Mutating a minibinder against a Sphingobacteriaceae nuclease-family protein

The target is a PD-(D/E)XK nuclease superfamily protein from Sphingobacteriaceae, or possibly one domain of it.

Target sequence: MHEYKTDNIRSWLEESLRSLAFADQILLERRVKEECINHRLARFLELCYPSVFHDEFPANLDIDLEYNKNVNEGAKMLEIENGVLISIRPDIIVHHRLNNSSNILAVEAKLDYLRPGDRIKLSGLVKEPYNYLYSVGISYLPEKKYFRVMLCSRDNEAFLFDVDKI

Starting binder sequence: GDRDRDRDRDRRERNRTPDDIRAEFRAKAADQLTRIANAYAKLSEAVRNGSSSRLIDILATLLGIALGILPALYELYKAELSQ

This is the structural model for those sequences.
């Protein structure tokens, strides 16, 4: 059983984003909808997992996309701070399918820079009631030669790093 | 904030000399060669250990991507030096 250490999460994100940039350059250059890019990133997170963690992607681990809410699906409401209900759905989550006791990674992704509200959400995702081990904000930045990544963990302040696309 | 950091990086990239570009390429190429060596070692280990064909296929795909990035990097920096 491997640990989800910060360095490994960073390597996983870097490998996945570099692979995405190489394999799916057209999607990034054409500024397609974020959800299309998110789908490809989720695929590379699964594909790159064995290289980083030295094990096949676990059968009990799942990568889910939350790219659409529509009026026909009830919003999930989570209680915070003594009864305050909010609806929060990250763009991509990595978690154990059968329960929320092992939430590994929550991803917020967008084409442009993160806004202050996004940073607040990332910080909240690593705390109760969500308890993700990590949250990450990804700016795809189609016209730049790099992705910008903000990685948050439960134990440390968020930090920024760039991932060169080539 | 982030926009100020991006503007500084963008200005730095625009102002690179040919020697700066060559040094950047050498650093990135060396890093990519390390990534290729690591990907190859992981695939070799999986084959030696009789790992599942699914895992071997995944590691081979990742090696292929890593191998493809190096010539793409070279062509990018060749084009930048022609500017």
């Amino acid at each position: 059983m491997h640990e989800y250490k910060t360095d490994n999460i960073r390597s996983w994100l870097e490998e996945s984003l570099r692979s995405l940039a190489f394999a799916d350059q057209i999607l990034l250059e054409r500024r397609v909808k974020e959800e299309c890019i998110n789908h490809r990133l989720a695929r590379f997170l699964e594909l790159c997992y064995p290289s980083v963690f030295h094990d096949e992607f676990p059968a009990n681990l799942d990568i889910d996309l939350e790219y659409n809410k529509n009026v026909n699906e009830g919003a999930k409401m989570l209680e915070i701070e003594n009864g305050v209900l909010i609806s929060i759905r990250p763009d991509i989550i990595v978690h154990h399918r059968l329960n929320n006791s092992s939430n590994i990674l929550a991803v917020e992704a967008k084409l442009d820079y993160l806004r202050p509200g996004d940073r607040i959400k990332l910080s909240g995702l690593v705390k109760e009631p969500y308890n993700y081990l990590y949250s990450v904000g990804i700016s795809y930045l189609p016209e730049k030669k790099y992705f910008r990544v903000m990685l948050c963990s439960r134990d440390n302040e968020a930090f920024l790093f760039d991932v060169d696309k080539i | 904030g982030d926009r100020d950091r991006d503007r500084d990086r963008d200005r730095r990239e625009r102002n690179r000399t040919p020697d700066d570009i060559r040094a950047e390429f050498r650093a990135k190429a060396a890093d990519q060669l390390t990534r290729i060596a690591n990907a190859y070692a992981k695939l070799s280990e999986a084959v030696r250990n009789g790992s599942s064909s699914r895992l071997i296929d995944i590691l081979a795909t990742l090696l292929g991507i890593a191998l493809g990035i190096l010539p793409a990097l070279y062509e990018l920096y060749k084009a930048e030096l022609s500017q």

All structures and binding outcomes here come from computation, and none from experiment.

Design 1. On this prediction, K28→F would make binding much weaker than in the starting design. K28, on the binder's second helix, forms a salt bridge with D164 on a target strand. Phenylalanine puts an uncharged ring in place of that flexible, positive side chain, and the model finds no reliable placement for the variant. The lost charge or the added bulk could be responsible.

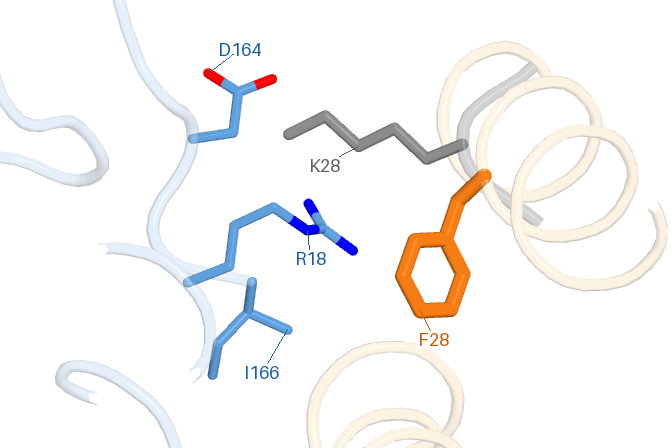
K28→F overlaid on the earlier pose near target R18, D164 and I166, with the old side chain gray, the new one orange and target residues blue. Here and below, any dashes link polar atoms that lie close in one sampled model; the text follows the consensus of the predictions, so the two can differ.

Design 2. The K28→I variant is examined next, and the computed result is a large loss relative to the best design so far. Isoleucine is smaller than phenylalanine but equally unable to pair with target D164, and the docking is again uncertain. Both hydrophobic replacements remove the charge, which suggests that the lysine's salt bridge is what matters here.

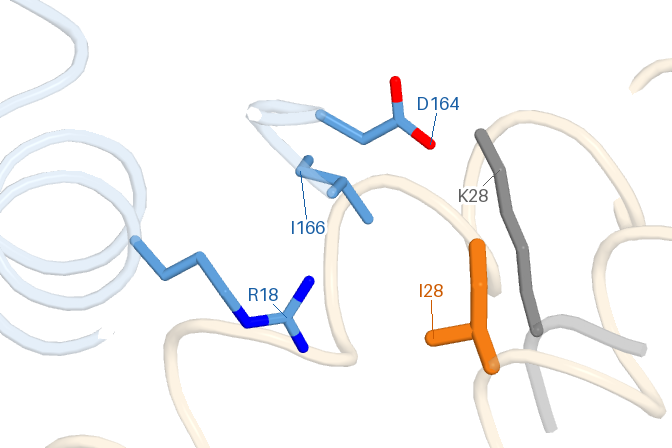
K28→I overlaid on the earlier pose, with target R18, D164 and I166.

Design 3. Relative to the best design so far, G68→A probably binds about the same, according to the model. G68, on the binder's third helix, only grazes target F22, whereas the alanine methyl group rests against the ring. Elsewhere, binder R35 loses its salt bridge with target E15. The two effects may cancel, or both may be minor. The starting design stays in place.

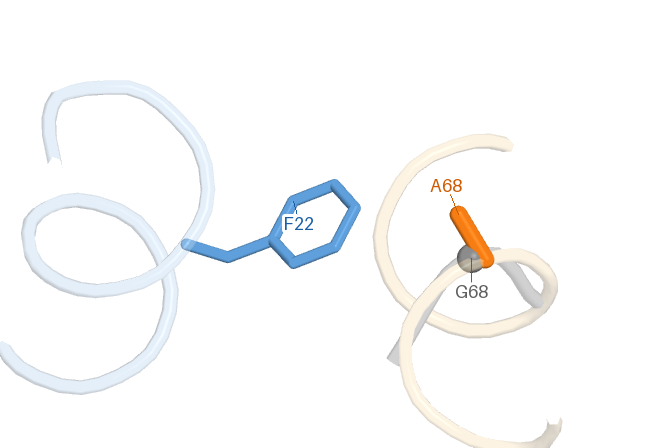
G68→A beside target F22.

Design 4. Taken alone, the D8→E variant is predicted to bind much more tightly than the best design so far. Position 8 is on the binder's first helix, and neither residue there makes a lasting contact with the target. Nearby, binder R5 gains a salt bridge with target D162, and binder R16 moves away from the like charge of target K145. Glutamate generally suits a helix better than aspartate, so it may help this segment settle, though the direct contacts do not explain the gain. D8→E is carried forward.

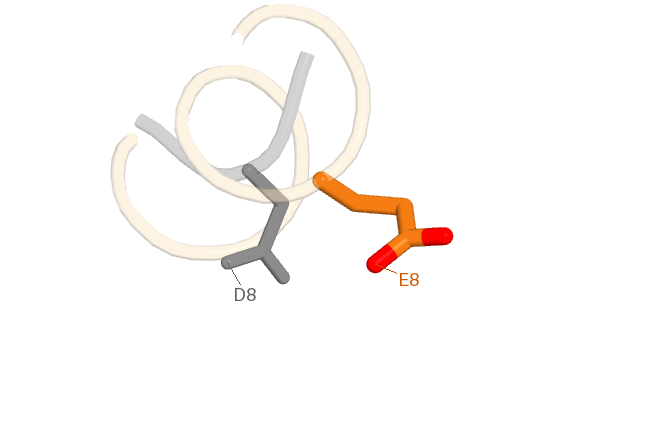
D8→E, with no target residue close enough to be drawn.

Design 5. With R54→K, the picture is this: predicted binding is about the same as for the best design so far. R54, on the binder's third helix, forms a salt bridge with target E46. Lysine keeps the charge but is shorter and holds no persistent contact. That bridge therefore appears to contribute little. R54 stays.

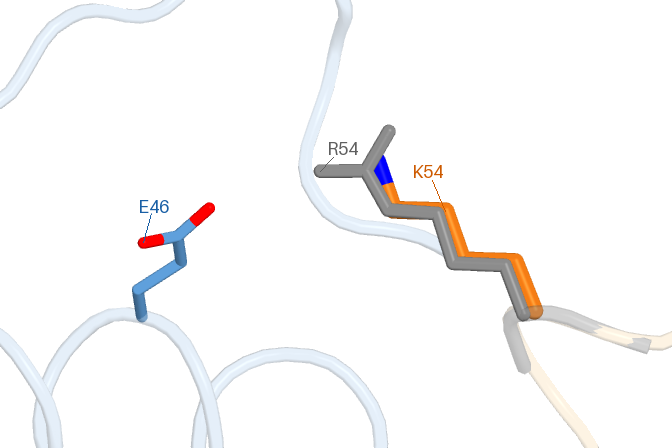
R54→K near target E46.

Design 6. The prediction is that L76→F would make binding much weaker than in the best design so far. L76, late in the binder's third helix, lies against I166, the target's last residue. With phenylalanine there, no dependable complex emerges. Both side chains are hydrophobic, so the likelier problem is a larger, stiffer group that does not fit the available space.

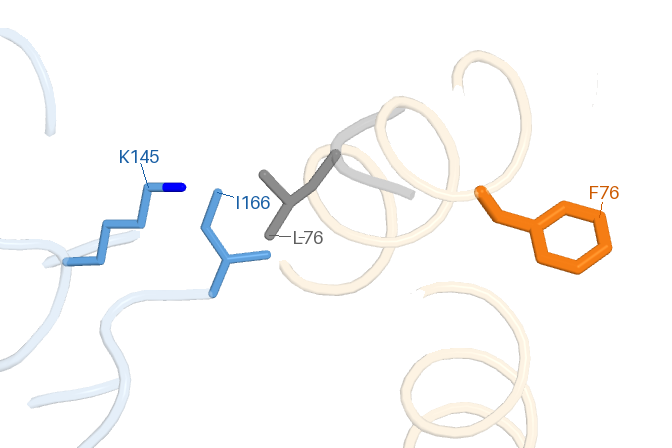
L76→F overlaid on the earlier pose, with target K145 and I166.

Design 7. For the R35→H variant, the modelled result is a large loss of binding relative to the best design so far. R35, on the binder's second helix, forms a salt bridge with target E15 and lies along target R18 despite their shared charge. Histidine is shorter and mostly neutral, and the variant cannot be placed with confidence. Design 3 loses the E15 bridge at no net cost, so arginine's reach and its packing with R18 may matter as well as its charge.

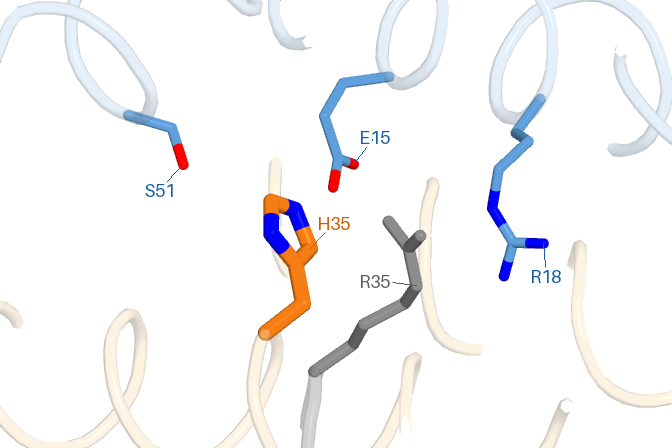
R35→H overlaid on the earlier pose, with target E15, R18 and S51.

Design 8. Compared with the best design so far, L76→A is expected to bind about the same. Alanine gives up most of the leucine's contact with target I166. Together with design 6, this suggests that the packing is dispensable and that the position tolerates a smaller side chain more readily than a larger one. L76 is retained.

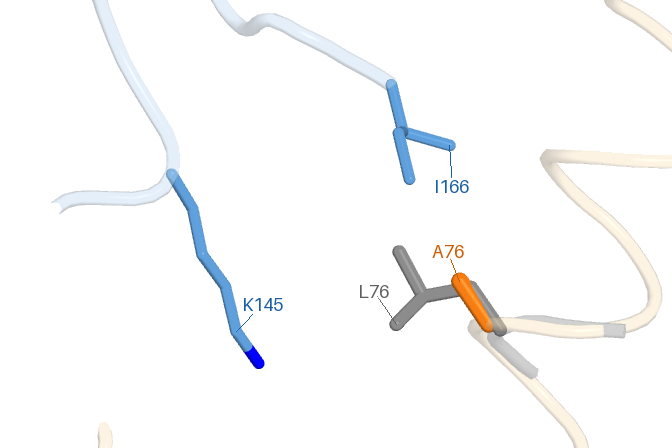
L76→A near target K145 and I166.

Design 9. On its own, the R9→S variant may well bind far less tightly than the best design so far, as computed. R9, on the binder's first helix, rests against target Y146 and forms salt bridges with D162 and D164, all on target strands. Serine has neither the length nor the charge for these contacts, and the model settles on no clear binding arrangement.

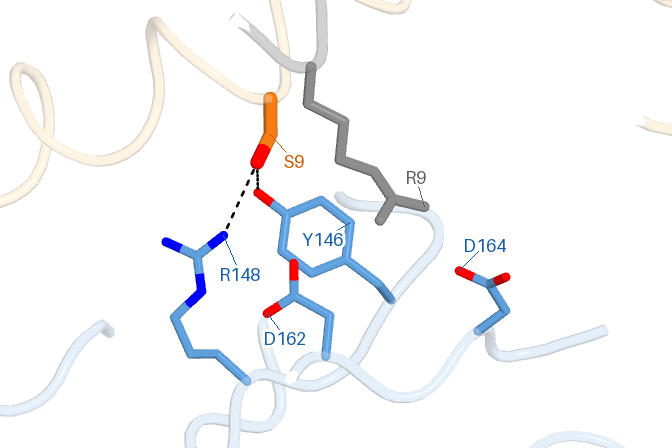
R9→S with target Y146, R148, D162 and D164.

Design 10. Here is how R9→Q fares: it is predicted to bind much worse than the best design so far. Glutamine keeps the packing against target Y146 but loses the salt bridges with D162 and D164. Elsewhere, binder D2 gains a backbone hydrogen bond with target R148, and binder R16 returns to the vicinity of the like-charged target K145. Since packing alone does not rescue the variant, both mutations at position 9 point to a need for positive charge.

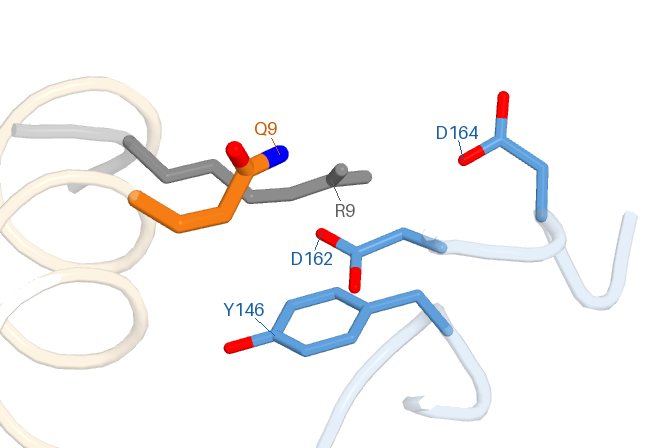
R9→Q with target Y146, D162 and D164.

Design 11. By this prediction, I58→D would make binding stronger than in the best design so far. I58, on the binder's third helix, packs against target L47. Aspartate keeps that contact and adds a salt bridge with R43, one turn away on the same target helix. Binder K42 also shifts its hydrogen bond from target S51 to H54. Position 58 seems to lie at the rim of a hydrophobic patch, where an acid can reach a charged partner. I58→D is carried forward alongside D8→E.

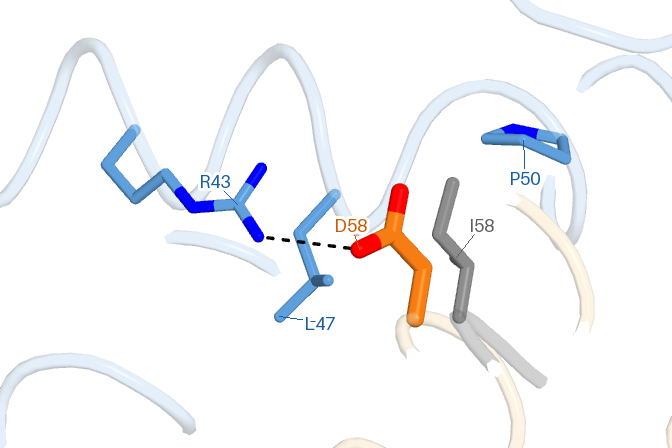
I58→D with target R43, L47 and P50.

Design 12. Binding is next computed for the D2→E variant, and the result is a loss relative to the best design so far. D2, at the start of the binder's first helix, touches target Y113 and forms a salt bridge with target R148. Glutamate keeps the Y113 contact but loses the bridge, perhaps because its extra length misplaces the carboxylate. Binder R3 now packs against Y113 and binder D10 pairs with target K144, but these apparently do not compensate. D2 stays.

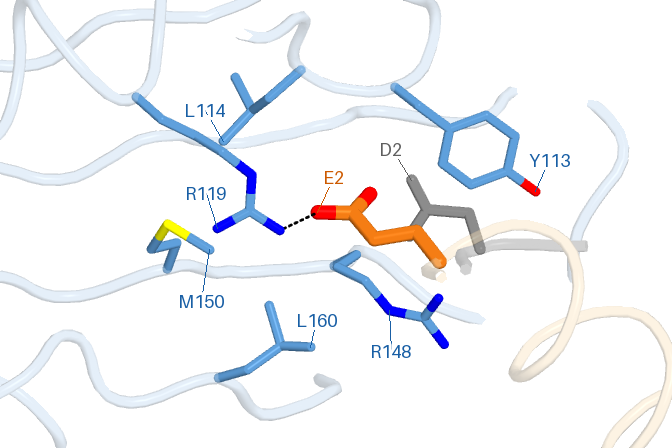
D2→E with target Y113, R119, R148 and their neighbors.

Design 13. Relative to the best design so far, R5→V probably binds worse in the model. R5, on the binder's first helix, lies against target R148 and L160. Valine removes the like charge beside R148 but scarcely reaches that residue and loses L160. Binder D2 trades its salt bridge with R148 for one with target R119 and a backbone hydrogen bond with R148. Binder D10 pairs with target K144, while binder A72 leaves target I166. The long arginine's packing seems worth more than any repulsion costs, so R5 stays.

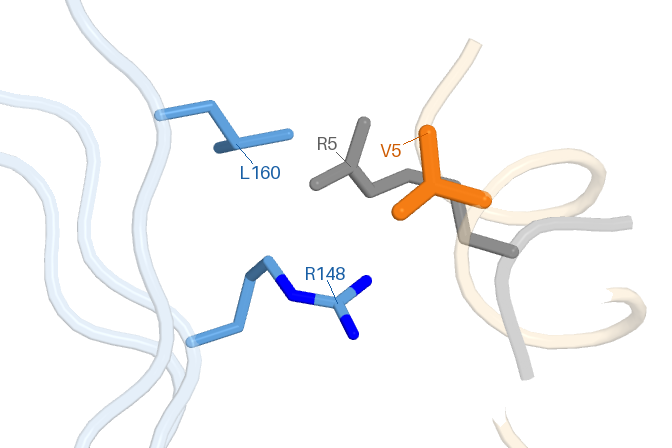
R5→V with target R148 and L160.

Design 14. Taken alone, the D6→E variant is expected to bind less tightly than the best design so far. D6, on the binder's first helix, hydrogen bonds to target Y113 and Y146, packs against Y113 and forms a salt bridge with R148. Glutamate still touches Y113 but gives up the polar contacts, turning to target K144, which binder D10 also engages. Binder R5 loses its packing with target R148, binder I65 leaves target F44, and binder K42 switches from target H54 back to S51. As at position 2, the shorter acid appears to fit the site around R148 better, and it is kept.

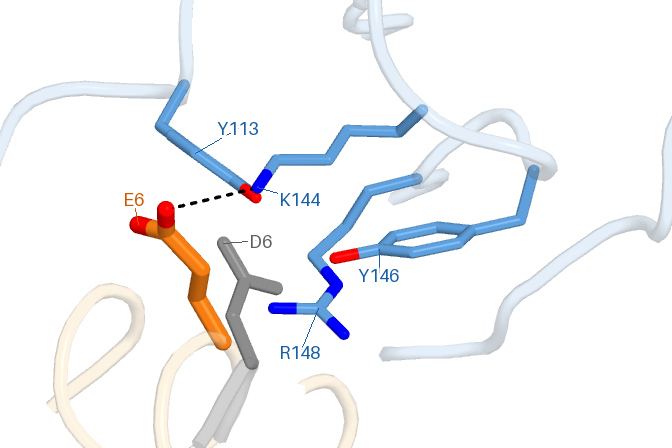
D6→E with target Y113, K144, Y146 and R148.

Design 15. As for L62→K, the variant is predicted to bind much worse than the best design so far. L62, on the binder's third helix, sits against target L47 and C48. With lysine, the model gives no trustworthy complex. A likely reason is that the charge lands on a nonpolar surface without an acidic partner, unlike binder D58, which can reach target R43.

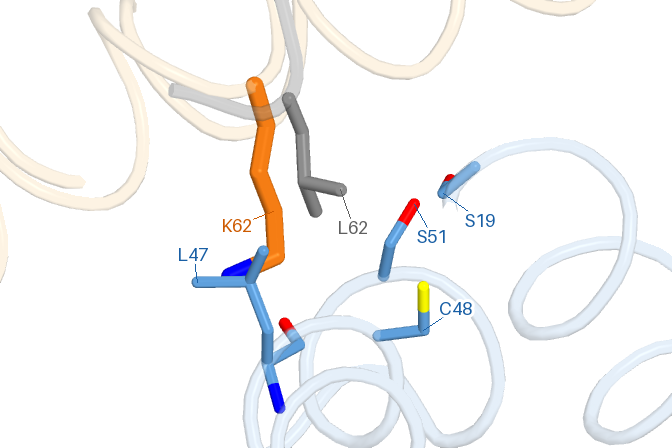
L62→K overlaid on the earlier pose, with target S19, L47, C48 and S51.

The best design overall is design 11, which carries D8→E + I58→D. Its modelled interface is confident, and its predicted binding is much stronger than that of the starting design.

Final binder sequence: GDRDRDRERDRRERNRTPDDIRAEFRAKAADQLTRIANAYAKLSEAVRNGSSSRLIDDLATLLGIALGILPALYELYKAELSQ

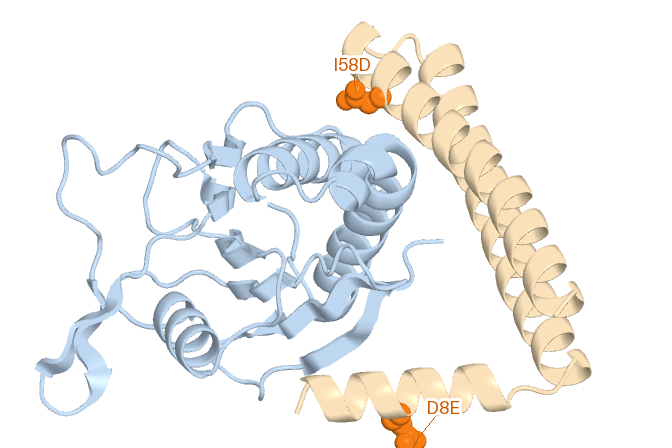
The final complex, with the target pale blue, the binder pale orange and the side chains that differ from the start as orange spheres.

Against this target, the predictions favor closely matched charges alongside a hydrophobic third helix. Binder R9 and K28 supply long, positive side chains for the acidic patch at target D162 and D164, and R35 meets target E15 and R18. Around target Y113, Y146 and R148, the preference is for short acids at binder positions 2 and 6 and a long side chain at 5. Glutamate is favored at position 8, apparently indirectly. On the third helix, binder L62 covers target L47 and C48, the untested I65 and I69 cover F22, and an acid at 58 reaches R43. Lysine at binder position 54 and alanine at 68 or 76 make little predicted difference. The changes to avoid are removing the positive charge at 9, 28 or 35, lengthening the acids at 2 or 6, shortening R5, putting lysine at 62 and placing a bulky ring at 76.